The binder, an antibody Fv, covered a mostly helical surface of a PIN domain-containing protein from Bacteroidota. On that surface, aromatic and aliphatic side chains lay among glutamates and lysines, beside a short loop.

Target sequence: MLYQVIIVVDTNIIFSGVLNPNGRISDLLLNSFQSFDFYAPTFILEELKKHRGKLLQISKLEEHELDFIQGVIIKKVKLIDIENISSKIWEKSLNLVHDVDEFDAPFIALSLQLKSPLWTGDKKLIRGLNKKGFNLVLDTKTISKMR

Starting binder: VH: EVQLQQSGPELVQPGASVKISCKTSGYLLYYFKMHWVKQSHGKSLEWIGGIYALYDEISYKQSFKDKATLTVDKSSSTAYMELNSLTSEDSAVYYCATLRLFYWGQGTLVTVSA VL: DILLTQSPAILSVSPGERVSFSCRASQSVSNRLHWFQQRINGSPRLLIEYASSLASGIPSRFSGSGSGTDFTLTINSVESEDIADYYCQQTYTTPWTFGSGTKLEIK

Backbone model:
């Protein structure tokens, strides 16, 4: 390949990969190096840390197994500090998600900064943004077809 | 339409404490550092410190470490700054600001009377 | 602490004139230099971030330039609404510091 497609991933995509190591999302995260270059905000590391107990409970993994799977998945993702994203991009992101889900603003801001799609499982977000003419939000089915 | 709404003006005696509130949206308090800035009458702006709730990080300018205490109440989406042991030199307008000082509160006047 | 020296303290210009504000840092701050406007009785307003990037909602008559230690804010055609104090601020290292400000007056 001459280049990879940049894909921004949200926190729940990362969680799904960790929780279901043999699932579709984990396969896409781990085995798509020829197709995709995955990016996420650096704060997803703190989200993983804060939700460690829940992740252990749901996955039923031992701690060292969870640490291993998280480590492998995170190595596939390039982390970007969102503090450096301009006020113009932040305002555009907030305007897009204000009436959909304001907590999605960081992921949309990174997607706008990189001029690249956000991969999310949030169907409400996808439909809400598509109605506004913002089509750089893709579900797992579409990501699979693009690989 | 982001607004940082600060508590109203305070008139206090020397030696007292005051706690200034700054209410905003929960996503701003979670994802971005909340900063506090002092402006004495006719003078420049002075950074006091900042609190980053996502990472549990608080930073202070050294001269404010024993003067100011920064906290966040995530349930009410409100940041606080408490100033202790007030003197006339603490009389100023105090601002909260976030998103690298792009969004500012309206300011809170603190007057320390003799 | 990084000292930011603004000059002059007061600029007095006629409407439509080009005006430039100077900010000098006591050591390099790379491009981590930002400009603010403060009108009478108002909160500070971010004009320029990262030396030259126009903040959201700021008119294009404002521009910024410089890097390292010497920075300039420019208004290419001053309007009456530009009457304010102007501050530079650095975020290269903590503590963040502001310049002493330049007052813009309209003749």
């Amino acid at each position: 390949m001459l280049y990879q497609v940049i894909i921004v991933v949200d926190t729940n995509i990362i969680f799904s990969g960790v929780l279901n190591p043999n699932g579709r999302i984990s396969d896409l995260l781990l085995n798509s190096f020829q197709s995709f270059d995955f990016y996420a905000p650096t704060f997803i590391l703190e989200e993983l840390k804060k939700h460690r107990g829940k992740l252990l409970q749901i996955s039923k993994l031992e701690e060292h197994e969870l640490d291993f799977i998280q480590g492998v998945i995170i190595k596939k993702v390039k982390l970007i500090d969102i503090e450096n994203i301009s006020s113009k991009i932040w305002e555009k992101s907030l305007n897009l998600v204000h009436d959909v889900d304001e907590f999605d603003a960081p992921f949309i801001a990174l997607s706008l900064q990189l001029k690249s799609p956000l991969w999310t499982g949030d169907k409400k977000l996808i439909r809400g943004l598509n109605k506004k003419g913002f089509n750089l939000v893709l579900d797992t089915k579409t990501i699979s077809k693009m690989r | 339409e982001v607004q940082l709404q600060q508590s109203g003006p305070e008139l206090v005696q020397p030696g007292a404490s005051v706690k200034i509130s700054c209410k905003t949206s929960g996503y701003l308090l979670y994802y971005f550092k909340m900063h506090w800035v002092k402006q004495s009458h006719g003078k420049s702006l002075e950074w006091i410190g900042g609190i980053y709730a996502l990472y549990d990080e608080i930073s202070y300018k050294q001269s404010f470490k024993d003067k100011a205490t920064l906290t966040v109440d995530k349930s009410s989406s409100t940041a606080y700054m408490e100033l202790n042991s007030l003197t006339s030199e603490d009389s100023a307008v105090y601002y909260c600001a976030t998103l690298r000082l792009f969004y500012w509160g309206q300011g809170t006047l603190v007057t320390v009377s003799a | 602490d990084i000292l930011l020296t603004q000059s002059p303290a007061i600029l007095s210009v006629s409407p439509g004139e080009r005006v430039s504000f100077s900010c000098r840092a006591s050591q390099s701050v790379s491009n981590r230099l930002h400009w603010f406007q403060q009108r009478i009785n108002g909160s500070p307003r971010l004009l320029i971030e990262y030396a030259s990037s126009l903040a959201s909602g700021i008119p294009s008559r404002f521009s910024g330039s410089g890097s390292g230690t010497d920075f300039t804010l420019t208004i290419n055609s001053v309007e009456s609404e530009d009457i304010a104090d102007y501050y530079c601020q650095q975020t290269y290292t903590t503590p963040w510091t502001f310049g002493s400000g330049t007052k813009l007056e309209i003749k």

Residues are numbered sequentially along each chain rather than by an antibody convention, and binder residues are marked heavy or light. All structures and binding outcomes here were computed, not measured. Each mutant was compared with the baseline, the best design up to that point.

## Heavy Tyr103Leu

Heavy Tyr103, in CDR-H3, hydrogen-bonded to target Glu91. In terms of predicted binding, replacing it with leucine was a large step backward. The mutant could not be placed reliably on the target. Leucine has neither a hydroxyl nor an aromatic ring, and either loss may have mattered.

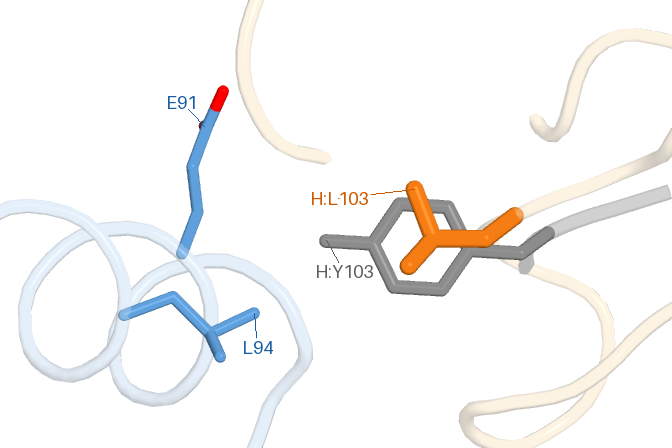
Heavy Tyr103Leu is shown near target Glu91 and Leu94, with the old side chain gray, the new one orange and target residues blue. Each close-up shows one of several predicted models, with close polar atoms joined by dashes; the text counts only contacts that most of the models share.

## Light Ser56Arg

Light Ser56, in CDR-L2, lay against target Ser87, Lys88 and Glu91, hydrogen-bonding to Glu91 and, through its backbone, to Ser87. Introducing arginine sharply lowered the predicted affinity. No dependable pose emerged. Although arginine can pair with glutamate, it may have been too bulky for a spot so close to the helix.

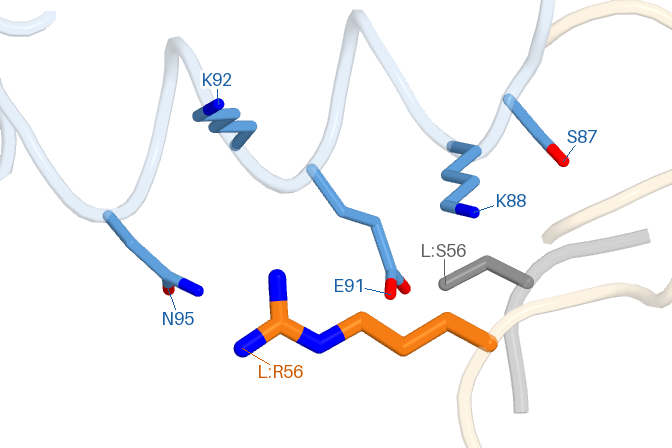
Light Ser56Arg is shown with target Ser87, Lys88 and Glu91.

## Heavy Tyr27Asn

Heavy Tyr27, in CDR-H1, packed against target Leu94, Glu102 and Phe103. The asparagine mutant was predicted to be a looser binder than the baseline. Asn27 still touched Phe103 and made a backbone hydrogen bond to Glu102. Heavy Leu28 took over the Leu94 contact, while light Ser56 stopped packing against Glu91. A polar amide may have been a poor match for this partly hydrophobic patch.

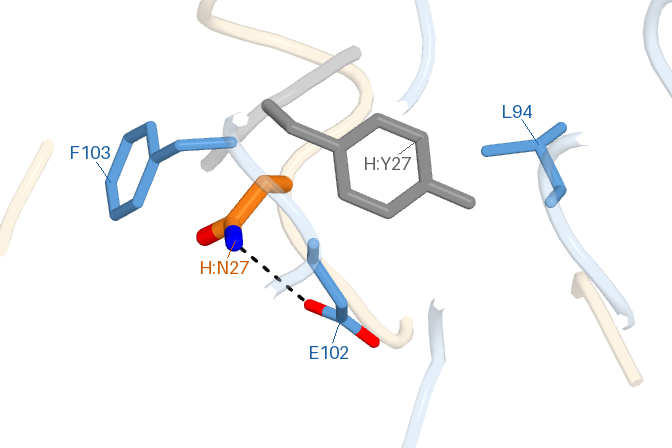
Heavy Tyr27Asn is shown with target Leu94, Glu102 and Phe103.

## Heavy Tyr52Ser

Heavy Tyr52, in CDR-H2, only grazed target Glu83. After the edit to serine, the predicted affinity was higher, and this mutant became the baseline. Ser52 made no lasting contact with the target, so direct contacts did not explain the gain. Removing a large ring may have let neighboring residues settle better.

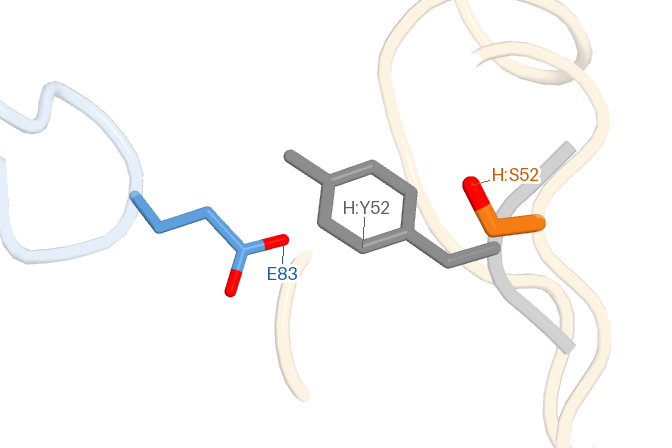
Heavy Tyr52Ser is shown near target Glu83.

## Heavy Tyr31Arg

Heavy Tyr31, in CDR-H1, rested against target Phe43, Phe103 and Pro106 and hydrogen-bonded to the backbone of Phe103. Arginine here was predicted to reduce affinity greatly. The model found no convincing complex. Tyrosine can fill a hydrophobic site while satisfying a backbone polar group, whereas arginine probably brought a charge that was costly to bury.

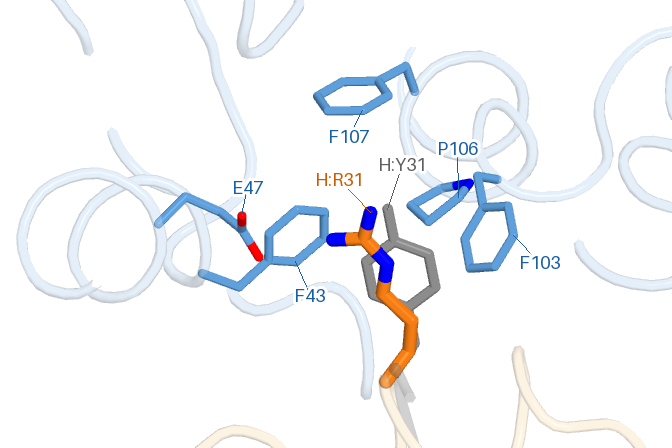
Heavy Tyr31Arg is shown with target Phe43, Phe103 and Pro106.

## Heavy Gly26Ile, heavy Phe102His and light Ser56Tyr

Heavy Gly26, in CDR-H1, brushed target Phe103, and heavy Phe102, in CDR-H3, packed against Ser87 and Glu91. Light Ser56 touched Ser87, Lys88 and Glu91, with a backbone hydrogen bond to Ser87. Together, the three edits were a major setback for predicted binding.

Heavy Ile26 reached Phe103, but heavy Tyr27 lost it. Heavy His102 packed against and hydrogen-bonded to Ser87 while losing Glu91, and light Tyr56 kept Lys88 and Glu91 but lost Ser87. No single edit could be blamed, though this was another unfavorable mutant with a large residue at light position 56.

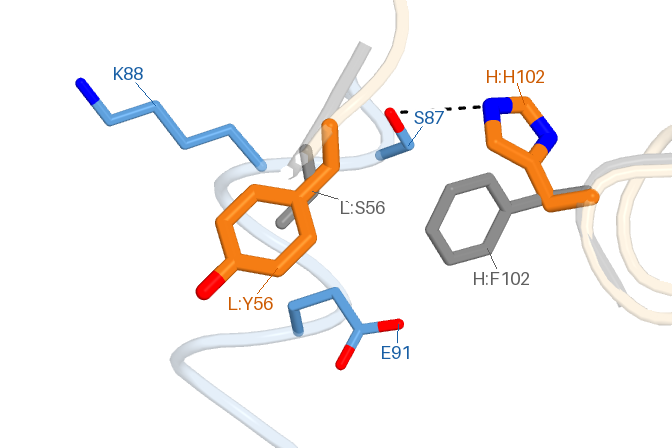
Light Ser56Tyr and heavy Phe102His are shown with target Ser87, Lys88 and Glu91.

## Heavy Tyr27Val, Ile58Thr and Leu99Asn

Heavy Tyr27 lay against target Leu94, Glu102 and Phe103. Heavy Ile58, in CDR-H2, had no regular target contact, and heavy Leu99, in CDR-H3, packed against Trp90. Introducing these edits together raised the predicted affinity, and all three were carried forward.

Val27 kept only Glu102, and neither Thr58 nor Asn99 held a steady contact. The shrinking contacts did not account for the gain, and no edit could be credited alone. The mutant did suggest that heavy position 27 could do without an aromatic ring, at least in this combination.

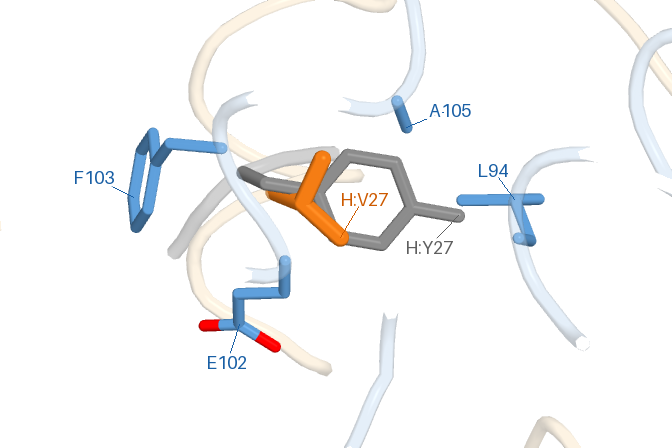
Heavy Tyr27Val is shown with target Leu94, Glu102 and Phe103.

## Heavy Ala53Asp, heavy Arg100Tyr and light Arg32Ile

Heavy Arg100, in CDR-H3, packed against target Glu83 and hydrogen-bonded to the backbone of Glu83 and Ile85. Heavy Ala53, in CDR-H2, was at the fringe of target Lys50, and light Arg32, in CDR-L1, grazed Asn84. The triple mutant was predicted to bind far more loosely than the baseline. It had no trustworthy pose. Losing the hydrogen bonds of Arg100 was a plausible cause, but the edits were not tested separately.

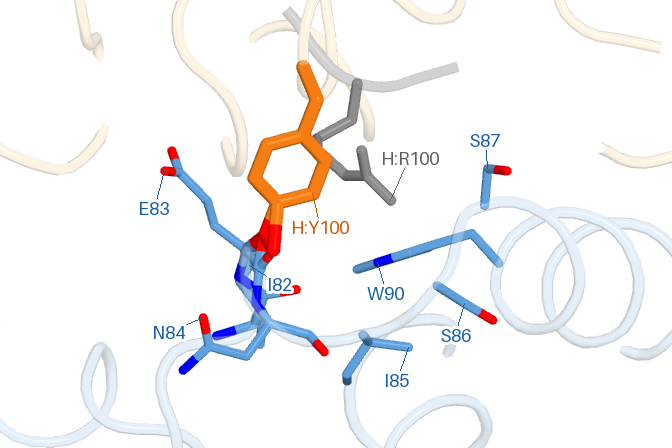
Heavy Arg100Tyr is shown with target Glu83, Asn84 and Ile85.

## Light Glu49Ser

Light Glu49, a framework residue, hydrogen-bonded to target Ser87. After the edit to serine, the predicted affinity was much lower. The binder's position became uncertain. Serine can also form hydrogen bonds, but it may have been too short to reach Ser87 and lacked the carboxylate's strength as an acceptor.

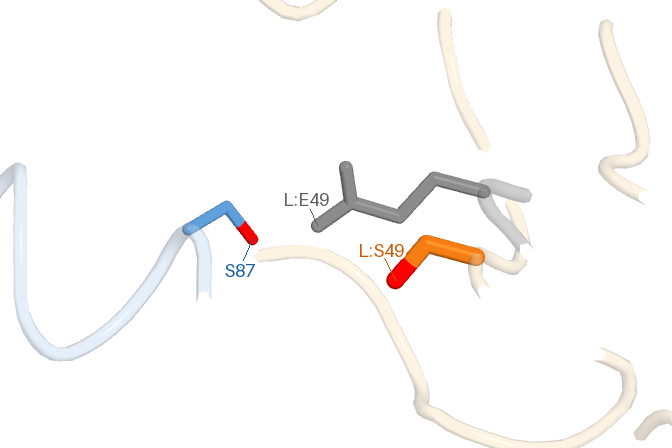
Light Glu49Ser is shown with target Ser87.

## Heavy Tyr103Asn

In the baseline of this stage, heavy Tyr103 made only a glancing contact with target Glu91. Asparagine in its place was predicted to reduce affinity. Asn103 had no steady target contact, although light Arg32 gained a hydrogen bond to Asn84 and light Glu49 packed against Ser87. Since both leucine and asparagine fell short, tyrosine's reach or its ring, perhaps supporting the loop, seemed to matter beyond polarity alone.

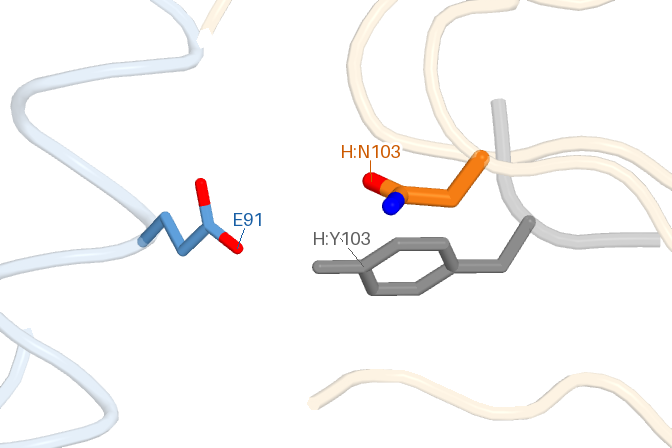
Heavy Tyr103Asn is shown with target Glu91.

## Heavy Leu101Asn

Heavy Leu101, in CDR-H3, had no persistent contact with the target. For predicted binding, the edit to asparagine was a step backward. Asn101 also stayed clear of the target. Elsewhere, heavy Asn99 gained a hydrogen bond to Glu83, light Tyr50 gained one to its backbone, and light Glu49 packed against Ser87. These additions did not explain the loss. Leucine may have helped hold the loop in shape from within the antibody.

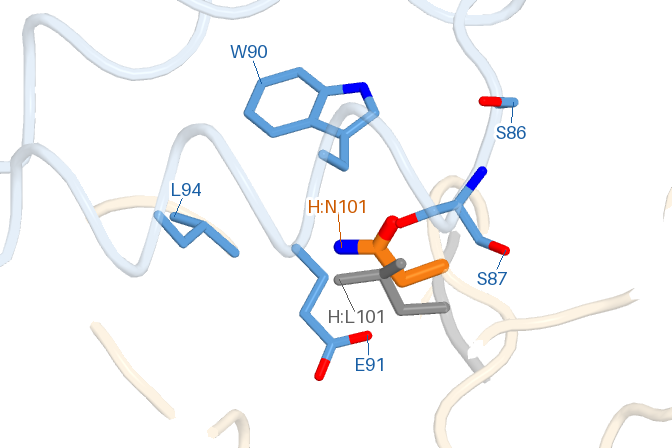
Heavy Leu101Asn is shown near target Ser87, Trp90 and Glu91.

## Light Tyr50Phe

Light Tyr50, in CDR-L2, made marginal contact with target Glu83. Introducing phenylalanine raised the predicted affinity, making this mutant the baseline. Phe50 packed against Asn84, and light Arg32 hydrogen-bonded to that same residue. Target Trp90 gained packing from heavy Leu28 and a hydrogen bond from heavy Tyr103. Dropping the hydroxyl may have allowed a closer fit against the loop, with effects across both chains.

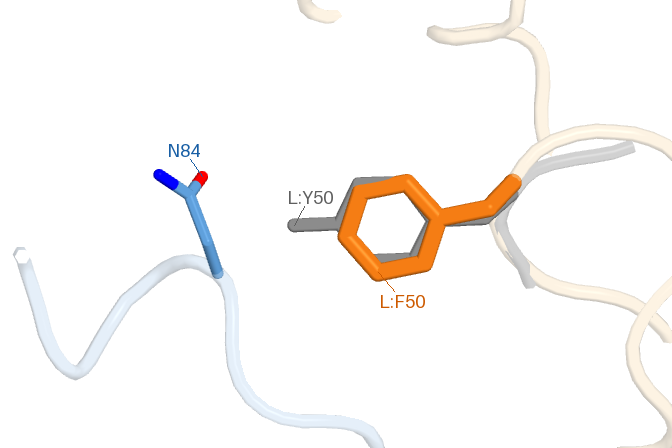
Light Tyr50Phe is shown with target Asn84, with the old binder laid onto the new pose.

## Heavy Tyr30Arg

Heavy Tyr30, in CDR-H1, hydrogen-bonded to target Glu47 and packed against Phe103. The arginine mutant was predicted to be about on par with the baseline, and tyrosine was retained. Arg30 formed a salt bridge with Glu47 and still touched Phe103. Both residues apparently did the same job, and a salt bridge need not outperform a hydrogen bond once the cost of shedding water is paid.

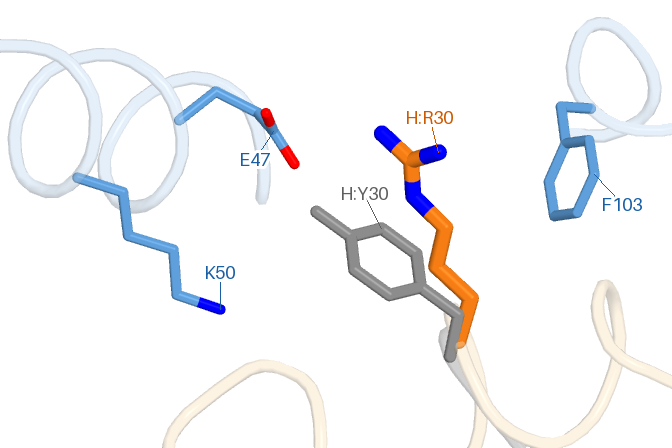
Heavy Tyr30Arg is shown with target Glu47, Lys50 and Phe103.

## Heavy Phe32Asn

Heavy Phe32, in CDR-H1, packed against target Ile82, Glu83 and Trp90. After the edit to asparagine, the predicted affinity was far lower. Asn32 kept only Trp90. Heavy Leu28 lost its Trp90 contact, heavy Tyr103 its hydrogen bond to Trp90, and heavy Tyr31 its Ile82 contact. New hydrogen bonds from heavy Arg100 to the Ile85 backbone and from light Ser56 to Glu91 did not compensate. The phenyl ring probably organized a hydrophobic cluster that a small amide could not sustain.

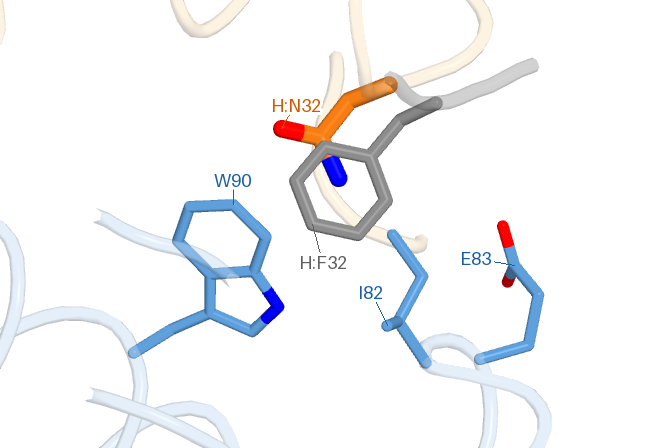
Heavy Phe32Asn is shown with target Ile82, Glu83 and Trp90.

## The resulting design

The best design combined heavy Tyr27Val, Tyr52Ser, Ile58Thr and Leu99Asn with light Tyr50Phe. It had a confidently modeled interface and was predicted to bind far better than the starting antibody.

Final binder: VH: EVQLQQSGPELVQPGASVKISCKTSGVLLYYFKMHWVKQSHGKSLEWIGGISALYDETSYKQSFKDKATLTVDKSSSTAYMELNSLTSEDSAVYYCATNRLFYWGQGTLVTVSA VL: DILLTQSPAILSVSPGERVSFSCRASQSVSNRLHWFQQRINGSPRLLIEFASSLASGIPSRFSGSGSGTDFTLTINSVESEDIADYYCQQTYTTPWTFGSGTKLEIK

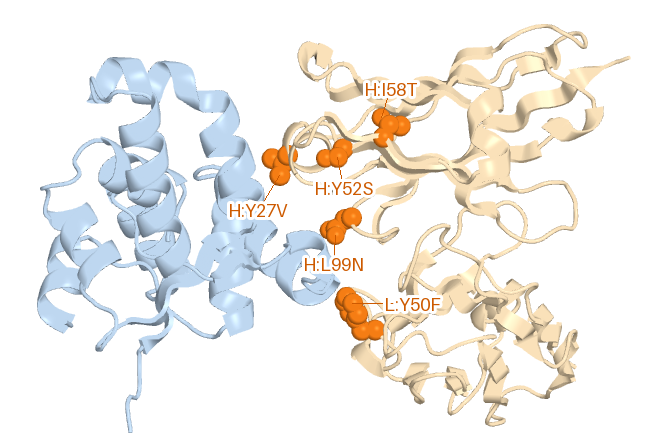
The whole final complex is shown with the target pale blue, the binder pale orange and the side chains that differ from the start as orange spheres.

## What the target wanted

The predictions favored aromatic residues on the target's hydrophobic patches: heavy Tyr31 against Phe43, Ile82, Phe103 and Pro106, heavy Phe32 against Ile82 and Trp90, and heavy Tyr103 beside Trp90 and Glu91. Heavy Leu54 and Tyr55 also covered Phe43 and Glu46, but were never varied.

Around target Ser87, the predictions favored the long hydrogen-bond acceptor of light Glu49 and the small light Ser56, with light Phe50 nearby on Asn84. Heavy Arg100 and Phe102 appeared worth keeping, though each was changed only alongside other edits. Heavy position 30 accepted either tyrosine or arginine opposite Glu47. Away from steady contact, serine was preferred to tyrosine at heavy 52, and leucine to asparagine at heavy 101.

The predictions argued against charge at heavy 31, bulk at light 56, a shorter side chain at light 49, leucine at heavy 103, and asparagine at heavy 27, 32, 101 or 103. Extra hydrogen bonds elsewhere did not make up for giving up well-placed aromatic or hydrophobic side chains.